Mutations in a minibinder against a barnase inhibitor

The target was a barnase inhibitor from Solirubrobacterales, possibly a single domain of it.

Target sequence: MSVLTDPATAATSTPVPVLQDRLDTLRAQAHELGFTIVDVDLHDHPGSADLVARFAGPLQFPDWVGSTLDALTDALRDLSWHEAPGYLVVVDGPRDPRLAGVLQDAAEFQAQDGIPFWGVWVVPPPQTGP

Starting minibinder: SEEAKERRKEFVELRIHLKELMRRARQIPNLPLEERIEEIEEIIEEGEEVLEELERVPVENEDDRRDSERTFNLIEDLMEMLRELLREALAAQ

Nothing here was tested at the bench: all structures and all changes in binding were computed predictions.

We begin with a variant that carried p.Arg23His, p.Leu31Met and p.Arg66Glu in the binder. Predicted affinity stayed about level. Position 23 gave up salt bridges to the target's Asp105 and Glu108, but also escaped the like charge of its Arg77. Position 66 lost a salt bridge to target Glu83, position 31 remained out of contact, and the binder shifted. Those bridges seemed dispensable here, and the starting design remained the running best.

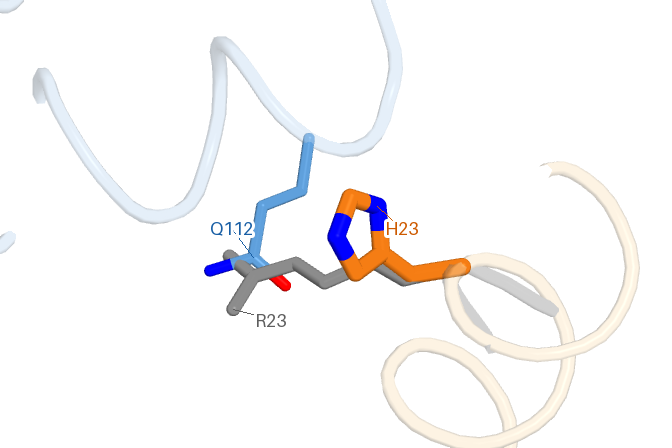
The p.Arg23His site beside target Gln112, with the old side chain in gray, the new one in orange and target residues in blue. Here and below, any dashes link polar atoms that lie close in one sampled model; the discussion ignores those that don't recur across predictions.

Next came p.Val12Met alone, in the binder's first helix. Predicted affinity increased greatly. Valine had rested against the target's Trp64 and Asp78; methionine kept both and also reached Asp74 and Trp81. Its longer, flexible, nonpolar side chain probably filled space that valine had left empty. This became the running best.

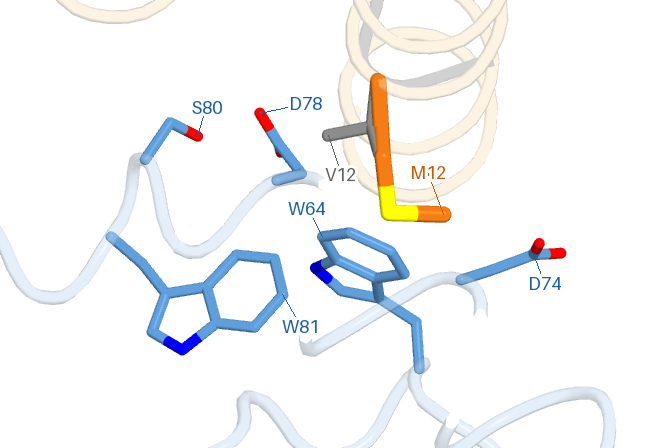
The p.Val12Met site among target Trp64, Asp74, Asp78, Ser80 and Trp81.

On that background, p.Arg23His was paired with p.Asp67Asn, and predicted affinity decreased sharply. His23 lay against the target's Phe109 and Gln112 and hydrogen-bonded to its Asp113, while Asn67 lost only a glancing touch on target Ser80. The binder's Lys19 and Met22 came away from Gln112, but the contacts did not clearly explain so large a loss. The pair was dropped.

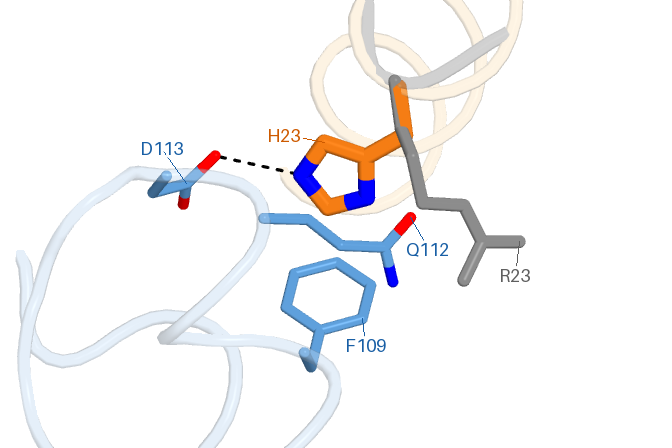
The p.Arg23His site with target Phe109, Gln112 and Asp113.

The combination of p.Ile16Val, p.Glu20Lys and p.Asp67Ser brought a large decrease in predicted affinity. The binder could no longer be placed reliably, so there were no new contacts to inspect. Ile16 had nestled against the target's Asp74, Arg77 and Phe109, and Glu20 also touched Phe109. Trimming the isoleucine or putting a positive charge near Arg77 may have hurt, though neither was isolated.

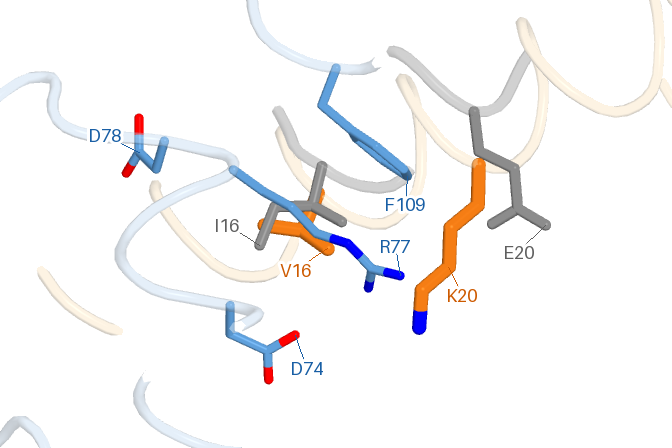
The p.Ile16Val and p.Glu20Lys sites with target Asp74, Arg77, Asp78 and Phe109.

With p.Arg15Glu and p.Ile16Gln, predicted affinity decreased steeply, and no dependable binding arrangement emerged. Arg15 had formed a salt bridge with the target's Asp78 and a hydrogen bond with its Ser80. Glutamate would presumably repel that aspartate, while glutamine would put a polar group where isoleucine had packed.

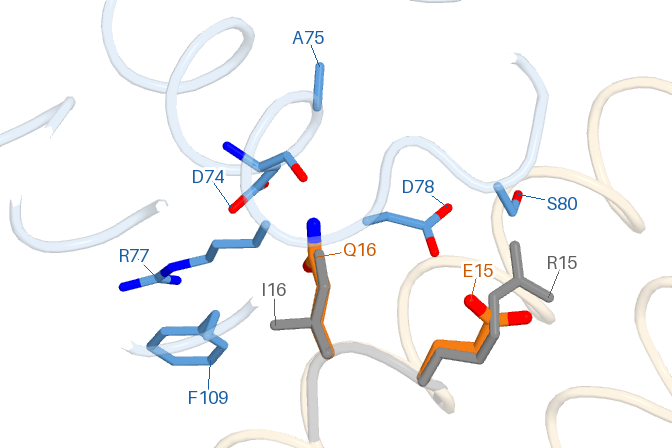
The p.Arg15Glu and p.Ile16Gln sites near target Asp74, Arg77, Asp78, Ser80 and Phe109.

Another variant joined p.Arg8Gly to p.Arg23His. Predicted affinity increased. Gly8 kept little of the arginine's contact with target Trp64, and His23 leaned on target Gln112. Meanwhile, the binder's Lys19 and Arg26 formed salt bridges to target Asp113, and Arg26 hydrogen-bonded to the Gln112 backbone. These gains may have outweighed the losses, which included the bridge from binder Lys5 to target Asp63. Neither mutation could be credited separately, and both entered the running best.

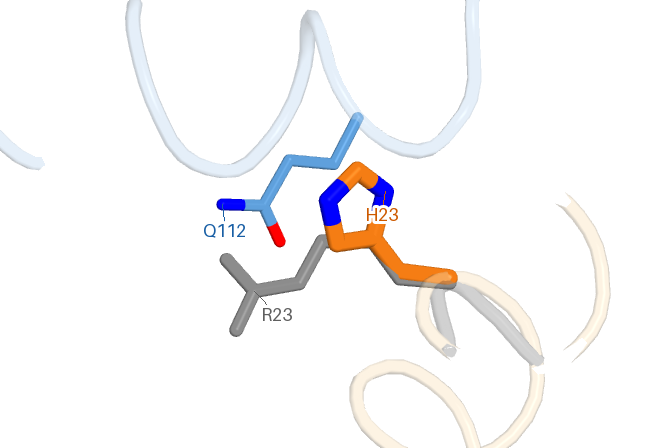
The p.Arg23His site next to target Gln112.

Then p.Ile16Arg was tried by itself, and predicted affinity decreased greatly. The arginine gained a salt bridge to the target's Asp74, but sat close to its positive Arg77 and gave up isoleucine's packing, including that against Phe109. Apparently a new charge pair could not make up for a snug nonpolar fit.

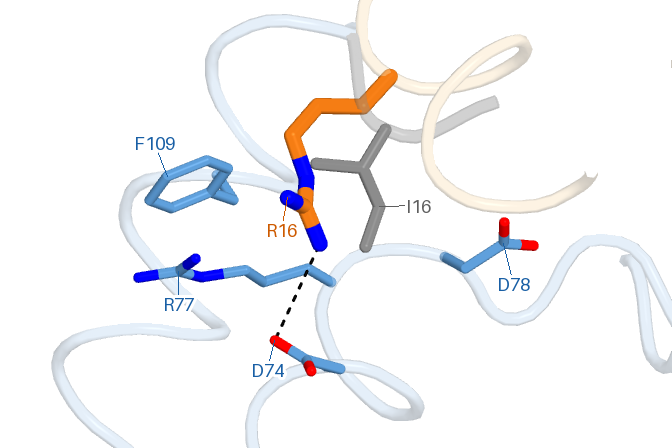
The p.Ile16Arg site among target Asp74, Arg77, Asp78 and Phe109.

The single mutation p.His23Leu left predicted affinity essentially unchanged. Leucine extended the contact from target Gln112 to Glu108 and Phe109, but binder Arg26 lost its hydrogen bond and salt bridge. The effects may have cancelled, and histidine stayed.

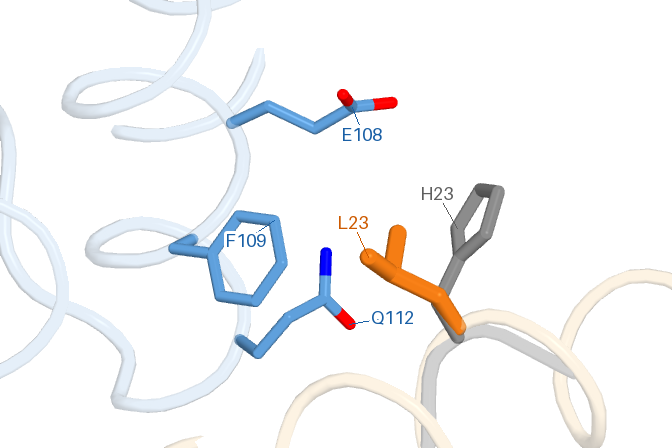
The p.His23Leu site with target Glu108, Phe109 and Gln112.

After p.Ala4Gly and p.Arg26Tyr, predicted affinity hardly moved. Position 4 lost a faint touch on target Trp64. Tyr26 merely grazed the target's Gln112 and could not form the salt bridge to its Asp113, but binder His23 gained a hydrogen bond to that aspartate, perhaps compensating. Neither mutation was kept.

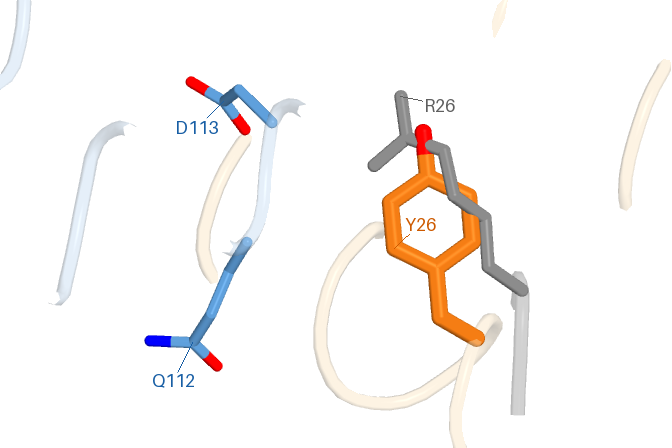
The p.Arg26Tyr site beside target Gln112 and Asp113.

Pairing p.Ala4Leu with p.Glu20Tyr decreased predicted affinity. Leu4 only brushed target Trp64, as alanine had, and Tyr20 met target Phe109, as glutamate had. The contacts offered no explanation for the loss.

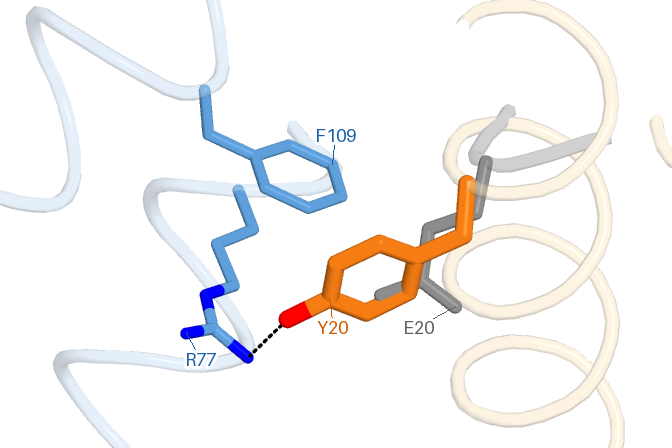
The p.Glu20Tyr site near target Arg77 and Phe109.

The next variant carried p.Met12Phe and p.Arg15Lys. The decrease in predicted affinity was large. Yet Phe12 kept methionine's partners and added target Ala75, while Lys15 preserved the salt bridge to target Asp78 and the hydrogen bond to Ser80, though not the packing against that serine. A rigid ring may have fitted less comfortably, or lysine may have been a poor substitute for arginine's broad, flat tip.

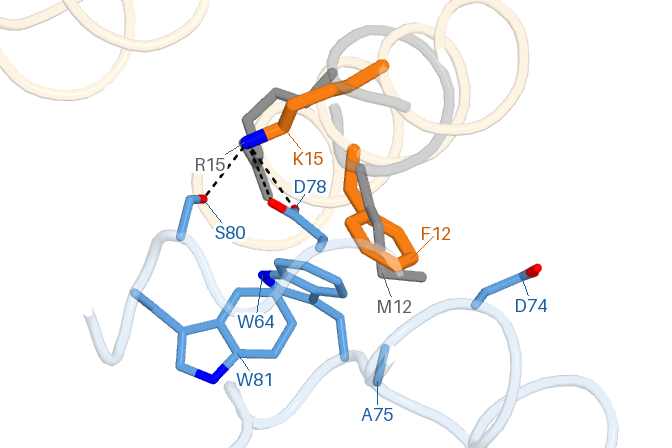
The p.Met12Phe and p.Arg15Lys sites with target Trp64, Asp74, Ala75, Asp78, Ser80 and Trp81.

When p.Lys5His came with p.Arg15Tyr, predicted affinity decreased sharply, and the binder's placement became uncertain. Lys5 had rested on target Trp64, and Arg15 had held target Asp78 and Ser80. Removing the positive charge opposite Asp78 was a plausible cause, although position 5 could have contributed.

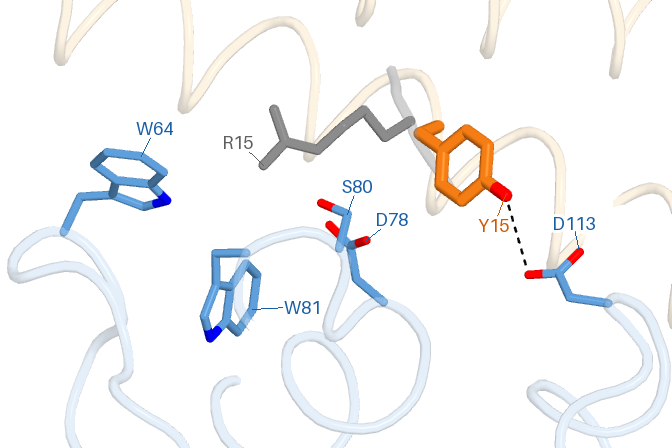
The p.Arg15Tyr site with target Trp64, Asp78, Ser80, Trp81 and Asp113.

Together, p.Arg15Val, p.Ile16Asn and p.Arg26Glu decreased predicted affinity greatly, again leaving no trustworthy model of the complex. Valine could not reproduce Arg15's polar bonds, asparagine lacked Ile16's nonpolar surface, and glutamate reversed a charge that had paired with target Asp113. Any of these could have mattered.

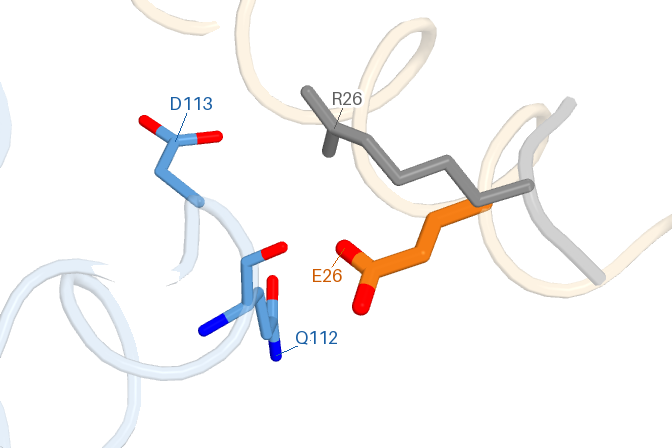
The p.Arg26Glu site beside target Gln112 and Asp113.

Then came p.Lys9Val, p.Glu13His and p.Asp63Glu, and predicted affinity increased. Position 9 only skimmed target Trp64, before and after. His13, however, hydrogen-bonded to target Asp74, and Glu63, on the binder's third helix, hydrogen-bonded to target Trp64; neither predecessor had made a lasting contact. Removing a negative charge near Asp74 and lengthening the reach at position 63 may both have helped. All three mutations passed into the running best.

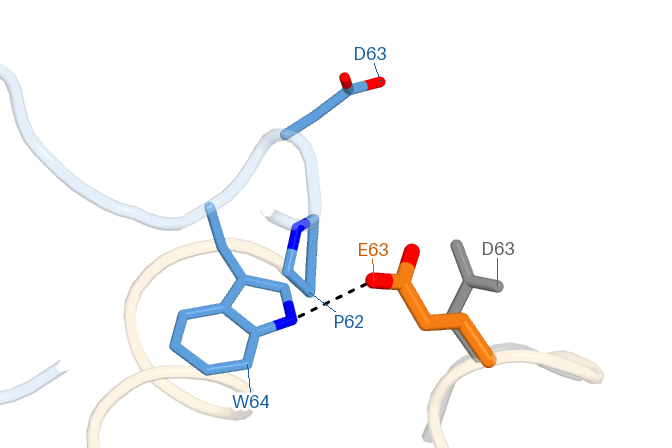
The binder's p.Asp63Glu site beside the target's Pro62, Asp63 and Trp64.

A variant with p.Glu55Lys, p.Asp67Asn and p.Glu76Lys showed no appreciable change in predicted affinity. Both charge reversals lay at positions that did not engage the target. The binder's Asn67 and Glu63 settled against target Trp64 without evident benefit, so the running best stood.

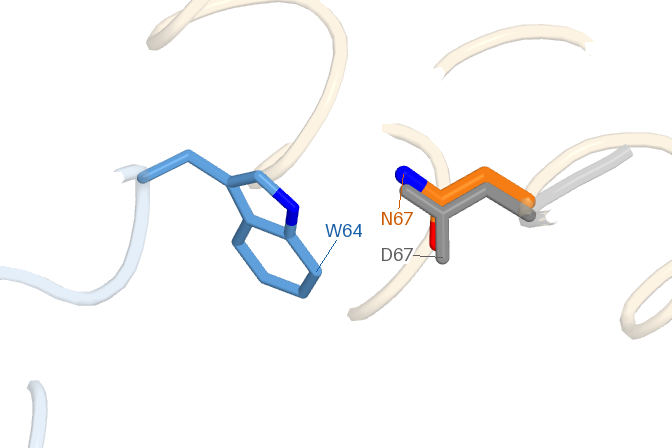
The p.Asp67Asn site next to target Trp64.

With p.Met12Tyr, p.Glu63Pro and p.Arg70Lys, predicted affinity decreased steeply. The binder shifted, Tyr12 lacked methionine's contact with target Asp74, and Pro63 lost the hydrogen bond to target Trp64. Position 70 traded packing against the target's Ser80 and Trp81 for a hydrogen bond to the Ser80 backbone and a salt bridge to Glu83. Binder His13 also let go of Asp74. The bulky ring or a proline within a helix might have been responsible, but the effects could not be separated.

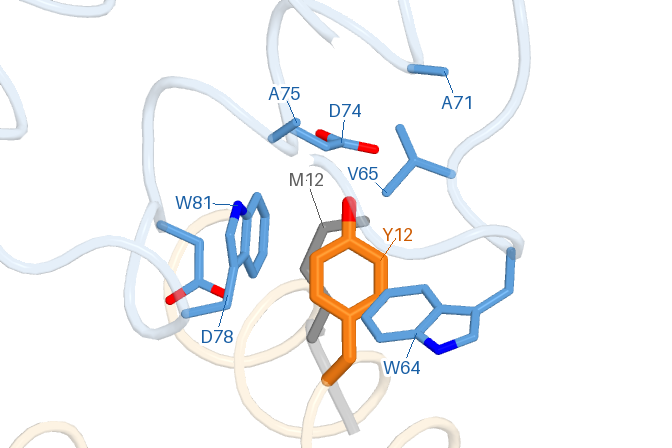
The p.Met12Tyr site surrounded by target residues including Trp64, Asp74, Asp78 and Trp81.

The overall best design therefore carried p.Arg8Gly, p.Lys9Val, p.Val12Met, p.Glu13His, p.Arg23His and p.Asp63Glu. Its predicted affinity was far above that of the start, and its interface was modelled with confidence.

Final sequence: SEEAKERGVEFMHLRIHLKELMHRARQIPNLPLEERIEEIEEIIEEGEEVLEELERVPVENEEDRRDSERTFNLIEDLMEMLRELLREALAAQ

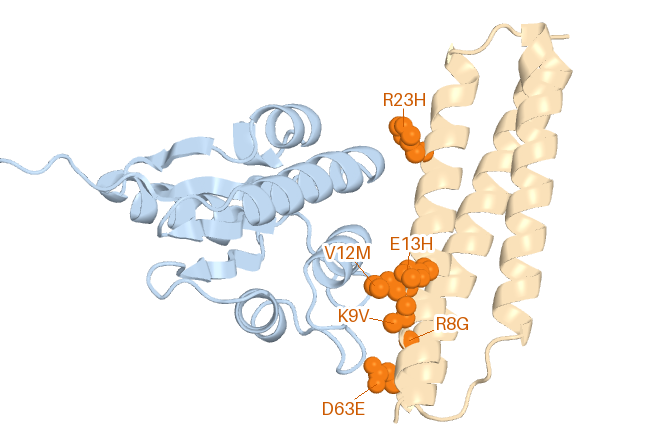
The whole final complex, with the target in pale blue, the binder in pale orange and side chains that differ from the start as orange spheres.

So what did this target want from a binder? The predictions favored a first helix with flexible, nonpolar methionine at position 12 against the target's Trp64 and Trp81, arginine at 15 against its Asp78 and Ser80, and isoleucine at 16 against its Asp74, Arg77 and Phe109. Hydrogen-bonding side chains at binder positions 13 and 63 were favored as part of a group. Binder Lys19 and Arg26 supplied positive charge to target Asp113, and binder Arg70 covered target Ser80 and Trp81, although position 26 tolerated tyrosine, much as 23 tolerated leucine.

The clearest thing to avoid was arginine at 16. The predictions also disfavored variants with other replacements of Ile16, an aromatic ring at 12, or any tested replacement of Arg15 or Glu20, though those mutations always arrived in company.